Scientist: Which surface does this nanobody cover on its target, a DUF1450 domain-containing protein from Clostridium?

Target: MALHFCENNEYTDAAIEVLKKDIPESEINVEGCLGRCGECFCSGIAIINGNDATGDSLEELLEDIIKNLN

Starting nanobody: EVQLVESGGGLVQPGGSLRLSCAASDYDLSDHLTGWYRQAPGKGREFVAAIFYPGYTVYADSVKGRFTISRDNSKNTVYLQMNSLRAEDTAVYYCAAKAPGSLEWGYWGQGTQVTVSS

Predicted starting complex, target first:
């Protein structure tokens, strides 16, 4: 299972710092565009298990990521 | 064997407070994402709050400002302080901890009942 972040999003670095002990570095991928270029620049976005996680803040992004852990 | 044991549930009046505890054995909560979920009868399990390894916390919108998650590493315990309780908070509350090396909640407690009723 892999977690993908958009490198152009302002929340990516902070989210990775919060998650780094819970998710192995080999499972975290930072990419230029997740096929969602518009969303990548406008909102926090990550892909987890093939599902989108989004948020307008770090807290919202992390909450959405958590909801996709199941 | 990893075990998570919830306690502190009970019957409380609207506007009241309760503190739930999640004590872990054979697993160090200080280095892992730990969270609370709840499930009301006939409904799906709902995210409530979580605390990440560095101490960062997130909350569901429905509980933000009323509930506080915290961790006592010396007791290997995570707490959920619930204030200003409402009837809609009535549920079985479950503690969960993330399994190492995966994107899954690997460990769950048995649940503790919280009932908010006048």
């Amino acid at each position: 299972m892999a977690l993908h972040f958009c490198e152009n999003n302002e929340y990516t670095d902070a989210a990775i710092e919060v998650l780094k002990k819970d998710i192995p570095e080999s499972e975290i991928n930072v990419e230029g565009c997740l096929g969602r270029c518009g969303e990548c620049f406008c909102s926090g976005i990550a892909i987890i298990n093939g599902n989108d996680a989004t948020g307008d803040s770090l807290e919202e992004l992390l909450e959405d990521i958590i909801k996709n852990l199941n | 064997e990893v075990q998570l044991v919830e306690s502190g549930g009970g019957l409380v009046q609207p506007g009241g407070s309760l503190r739930l505890s999640c004590a872990a054995s054979d697993y160090d909560l200080s280095d892992h994402l730990t969270g609370w979920y709840r499930q009301a009868p006939g409904k799906g399990r709902e995210f409530v709050a979580a605390i990440f390894y560095p101490g960062y916390t997130v909350y569901a919108d429905s509980v933000k400002g009323r509930f506080t998650i915290s961790r006592d590493n010396s007791k290997n315990t995570v707490y959920l302080q619930m204030n200003s309780l409402r009837a809609e908070d009535t549920a079985v509350y479950y503690c969960a901890a993330k399994a190492p090396g995966s994107l899954e909640w690997g460990y769950w407690g048995q649940g503790t009942q919280v009932t908010v009723s006048s």

Colleague: It covers a largely helical face, where the target's hydrophobic V18, L19, L62 and I66 lie among acidic D22, E59 and E63, plus loops near both chain ends. Every structure and outcome here is predicted, and none is measured.

Scientist: Would Y53D+V58W in the binder's CDR2 disrupt binding?

Colleague: Yes, predicted binding suffers. Y53 rests against target K20 and K21, and V58 against target E59, but the variant has no reliable pose. Added charge near an acidic face or excess bulk could be responsible.

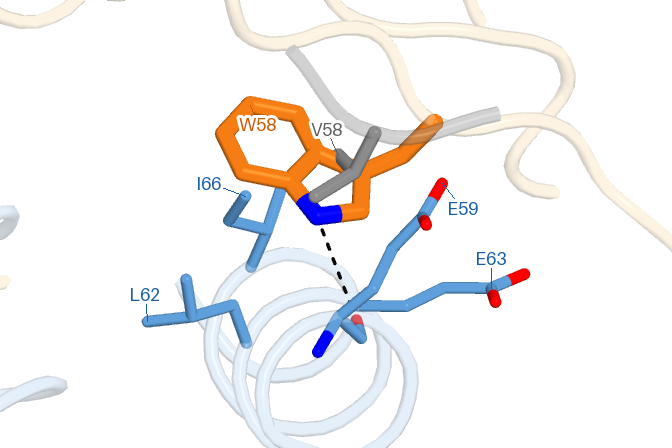
V58W is shown with the old side chain gray, the new one orange, and target E59, L62, E63 and I66 blue. These views use one predicted model apiece and draw its polar contacts as dashes; the text follows the consensus of the predictions, so the two can differ.

Scientist: Would K98H+G101V+L103Y, in CDR3, make a stronger or a weaker candidate?

Colleague: Neither; it is predicted to be equivalent. Histidine, like lysine, hydrogen-bonds to target D22, and valine leans on target P24. Tyrosine keeps leucine's contacts and adds hydrogen bonds to target M1, E27 and N70, without evident benefit.

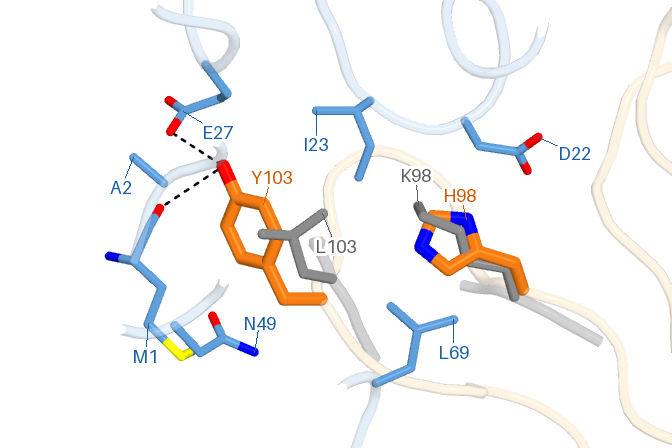
L103Y and K98H are shown with target M1, D22, I23 and E27.

Scientist: Is Y56F, in CDR2, tighter or looser than the parent sequence, our best so far?

Colleague: Neither; modelled affinity matches. Both rings contact target V18, L58, E59 and L62, suggesting the hydroxyl is dispensable here.

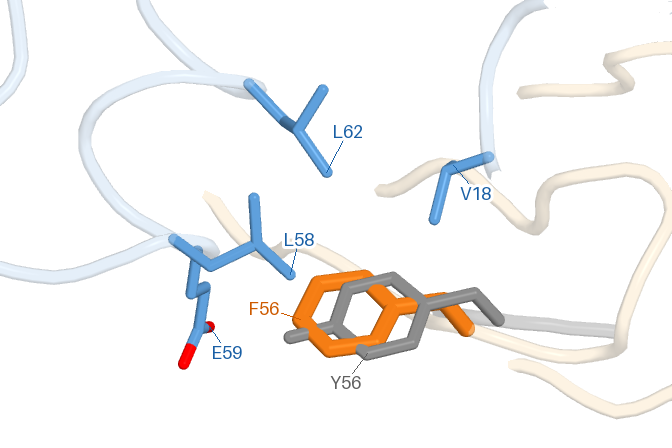
Y56F is shown with target V18, L58, E59 and L62.

Scientist: Is Y59L, also in CDR2, predicted to bind more strongly?

Colleague: No, it appears comparable. Either residue only grazes the target, though binder V58 gains a contact with target E63.

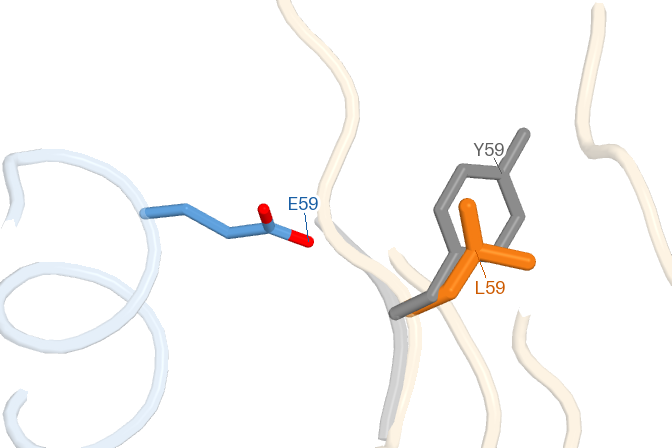
Y59L is shown with target E59.

Scientist: Does K98F alone bind more tightly than the parent sequence?

Colleague: No, just as tightly, by prediction. Phenylalanine loses the hydrogen bond to target D22 but lies against it and L69. Elsewhere, binder K64 gains a salt bridge to target E63, while binder L33 leaves target I66. These changes may cancel.

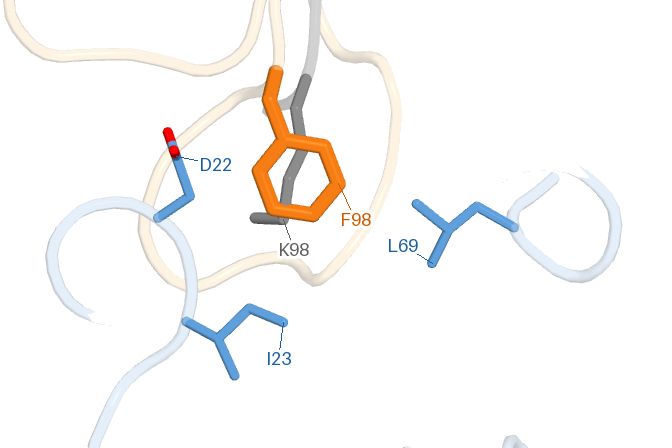
K98F is shown with target D22, I23 and L69.

Scientist: Does P54S, in CDR2, reduce affinity?

Colleague: No, predicted affinity increases, and this becomes the parent sequence. Serine touches target V18 less than proline does, but binder Y53 gains a backbone hydrogen bond to target D22, and binder L103 reaches target N49. Binder D31 loses its salt bridge to target K21, and binder Y56 its contact with target E59. Removing proline's rigid ring may let the loop settle better.

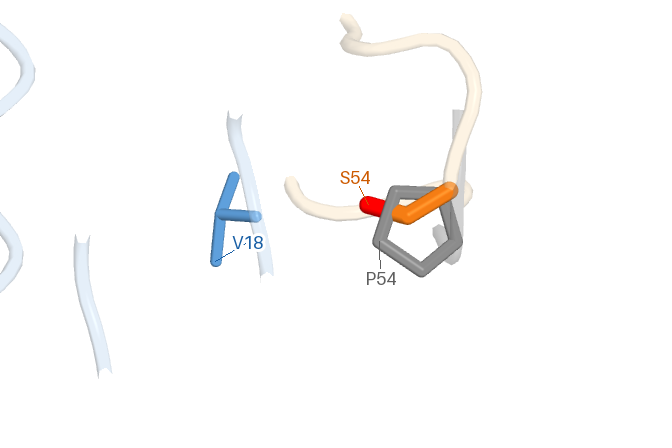
P54S is shown with target V18.

Scientist: Would Y59K disrupt binding?

Colleague: No, modelled binding looks undisturbed. A backbone hydrogen bond to target E59 goes, and lysine merely brushes target E59 and E63, forming no salt bridge despite its complementary charge.

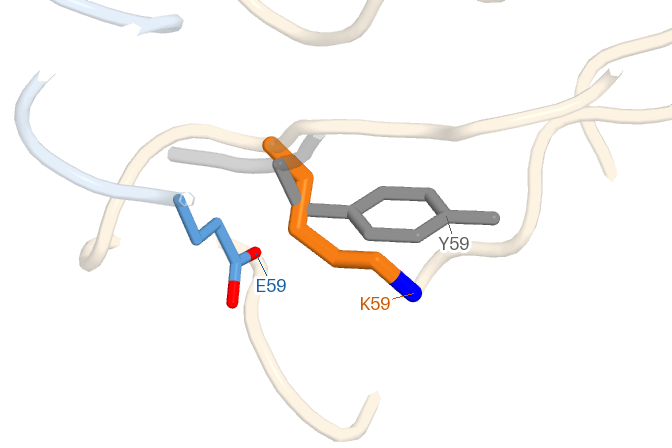
Y59K is shown with target E59.

Scientist: Would L33H+F52W+E104T, spanning all three CDRs, be stronger or weaker?

Colleague: Far weaker, the prediction suggests, with no dependable pose. In the parent sequence, L33 contacts target D22 and I66, F52 covers the hydrophobic patch, and E104 meets target N70. Burying polar histidine beside I66 may be costly, but this trial cannot separate the mutations.

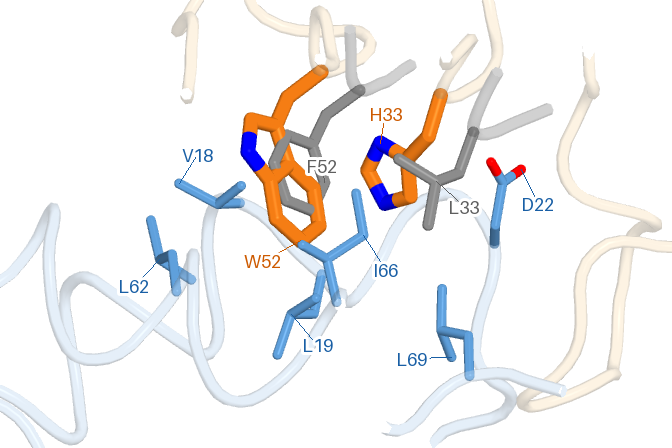
F52W and L33H are shown with target V18, L19, D22, L62 and I66.

Scientist: Is Y53A+L103I+E104R tighter or looser than the parent sequence?

Colleague: Neither; computed affinity is similar. Alanine retains the contact with target K21 and the backbone hydrogen bond to D22, so the ring seems unnecessary. Isoleucine occupies roughly leucine's site but loses a backbone bond to target N70, which arginine only skims.

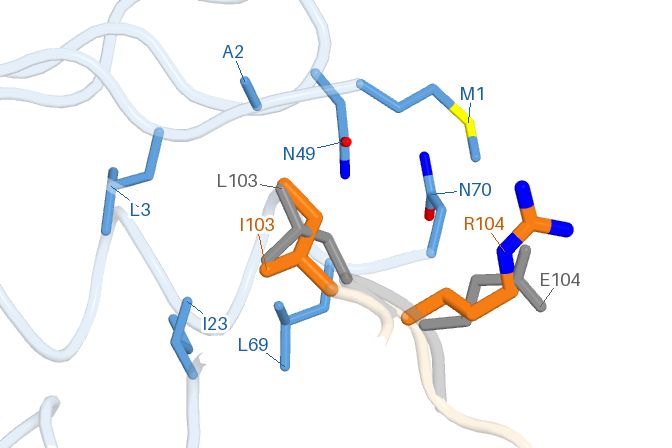
L103I and E104R are shown with target A2, I23, N49 and N70.

Scientist: Is F52W+Y59K predicted to bind more strongly?

Colleague: No, it looks comparable. Tryptophan keeps phenylalanine's contacts with target V18, L19, L62 and I66 and adds D22, while K59 keeps the backbone bond to target E59. Since tryptophan fits, the earlier collapse more likely involves L33H, E104T or the combination.

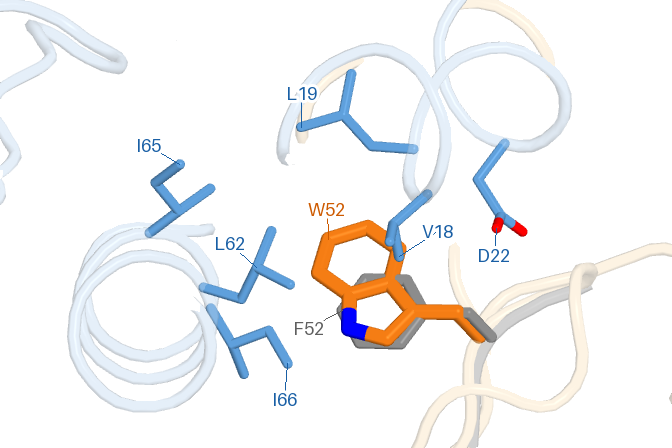
F52W is shown with target V18, L19, D22, L62 and I66.

Scientist: Does L33R+Y56W+V58Y bind more tightly than the parent sequence?

Colleague: No, it is expected to bind far less tightly. The original residues meet target D22 and I66, the V18, L58 and L62 cluster, and E59, respectively. The variant cannot be placed with confidence. Three larger side chains might crowd the helices, though none can be blamed individually.

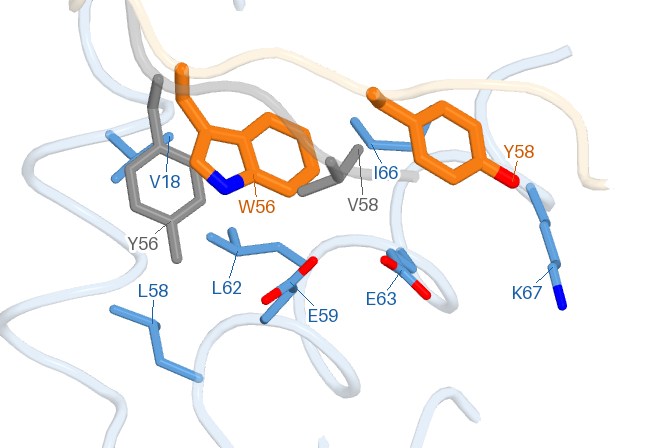
Y56W and V58Y are shown with target V18, L58, E59, L62 and I66.

Scientist: Does Y59S+L103F reduce affinity?

Colleague: No, predicted affinity holds steady. Serine gives up the backbone bond to target E59. Phenylalanine trades backbone bonds with target N49 and N70 for hydrophobic contacts with target L19, I48, I65 and L69, perhaps an even exchange.

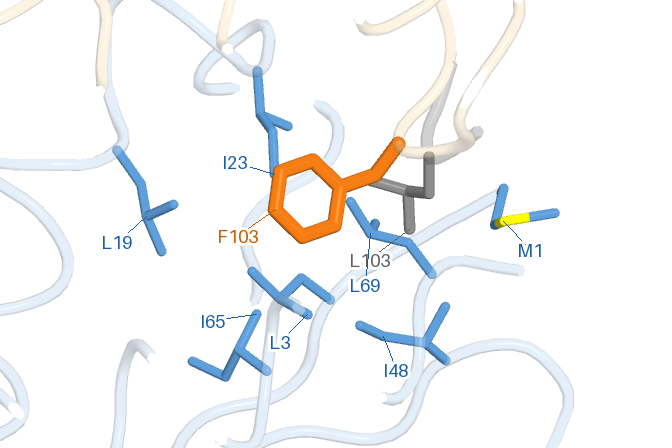
L103F is shown with target L19, I23, I48, I65 and L69.

Scientist: Would F52W+Y53A+E104R disrupt binding?

Colleague: No, it enhances predicted binding, and all three enter the parent sequence. Tryptophan again adds target D22, while alanine and arginine preserve their predecessors' contacts. Binder S54 now nestles against target V18 and hydrogen-bonds to its backbone, and binder Y56 regains target E59, though binder L33 loses packing against target D22. Each mutation has appeared in a neutral trial, so the benefit may depend on combining them.

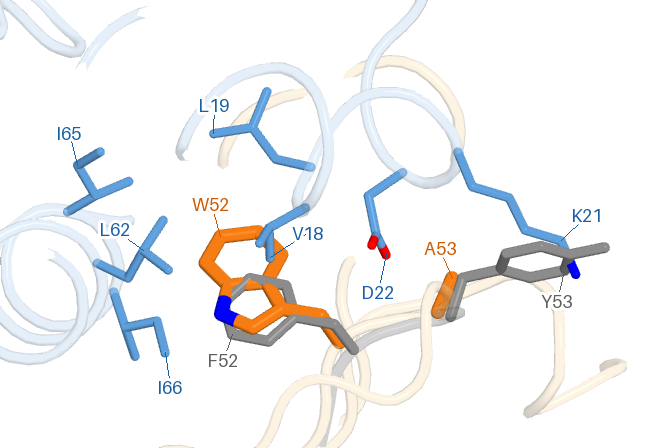
F52W and Y53A are shown with target V18, K21, D22, L62 and I66.

Scientist: Would K98N make a stronger or a weaker candidate?

Colleague: Weaker, by prediction. Asparagine loses lysine's hydrogen bond to the backbone of target D22 and scarcely reaches that residue. Binder L103 also shifts toward target L19, losing A2, L3 and its bond to N49. Histidine and phenylalanine both maintain contact with D22, so reach may matter more than charge.

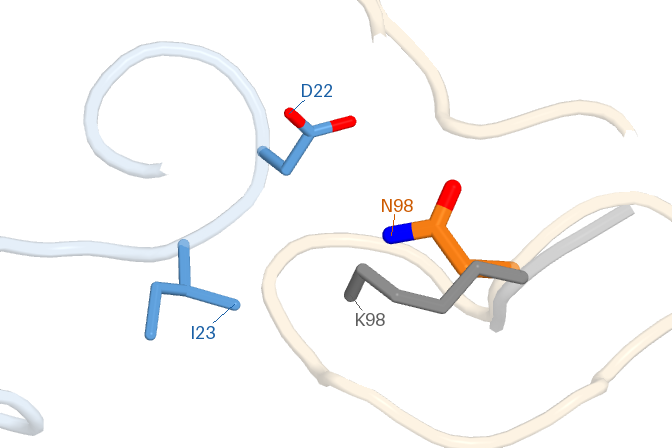
K98N is shown with target D22 and I23.

Scientist: Is S102T, in CDR3, tighter or looser than the parent sequence?

Colleague: Neither; expected affinity is about equal. Neither residue makes lasting contact with the target, and binder L103 loses target I48 at no apparent cost.

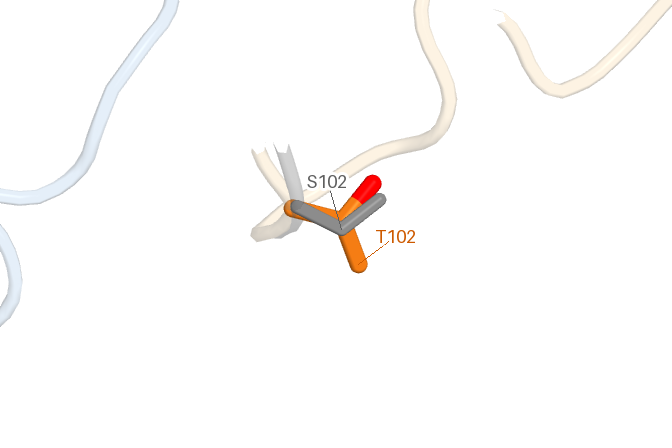
S102T is shown with no target residue close enough to draw.

Scientist: Is T57I+G101S, in CDR2 and CDR3, predicted to bind more strongly?

Colleague: Yes, it appears to, and both mutations are kept. Isoleucine, like threonine, hardly meets target E59, and serine loses glycine's faint touch on target P24. The contacts do not explain this gain.

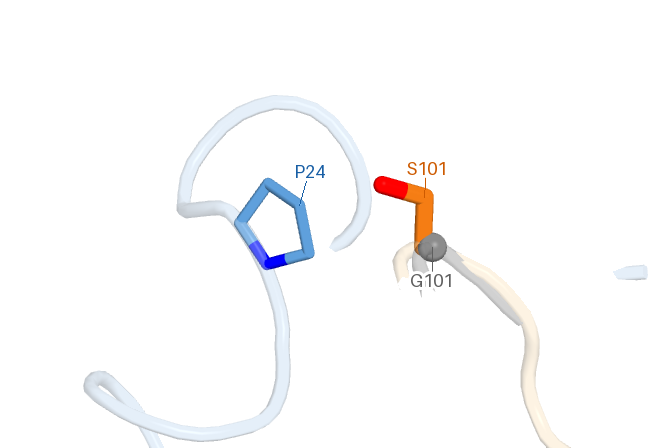
G101S is shown with target P24.

Scientist: Which design is best overall?

Colleague: The one carrying F52W+Y53A+P54S+T57I+G101S+E104R. It is predicted to bind far better than the starting nanobody, with moderate confidence in the modelled interface.

Final nanobody: EVQLVESGGGLVQPGGSLRLSCAASDYDLSDHLTGWYRQAPGKGREFVAAIWASGYIVYADSVKGRFTISRDNSKNTVYLQMNSLRAEDTAVYYCAAKAPSSLRWGYWGQGTQVTVSS

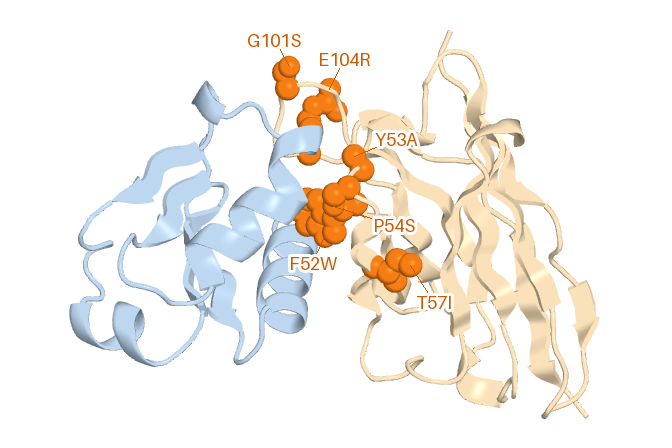
The whole final complex is shown with the target pale blue, the binder pale orange and the mutated side chains as orange spheres.

Scientist: What does this target want from a binder?

Colleague: The predictions favor hydrophobic cover for its helices: aromatic rings at binder positions 52 and 56, supported by L33, V58 and framework F47. They also favor hydrogen bonds around target V18 and D22, with serine rather than proline at binder position 54 and a side chain at 98 large enough to reach D22. Alanine suffices at 53. Binder L103 and W105 hold the target's terminal loops, and 103 accepts other bulky hydrophobic residues. Binder position 59 is permissive, while I57 and S101 are favored together for unclear reasons.

They argue against asparagine at binder position 98, and against combinations that put histidine or arginine at 33, aspartate at 53 or a large aromatic at 58, although those mutations are never seen alone.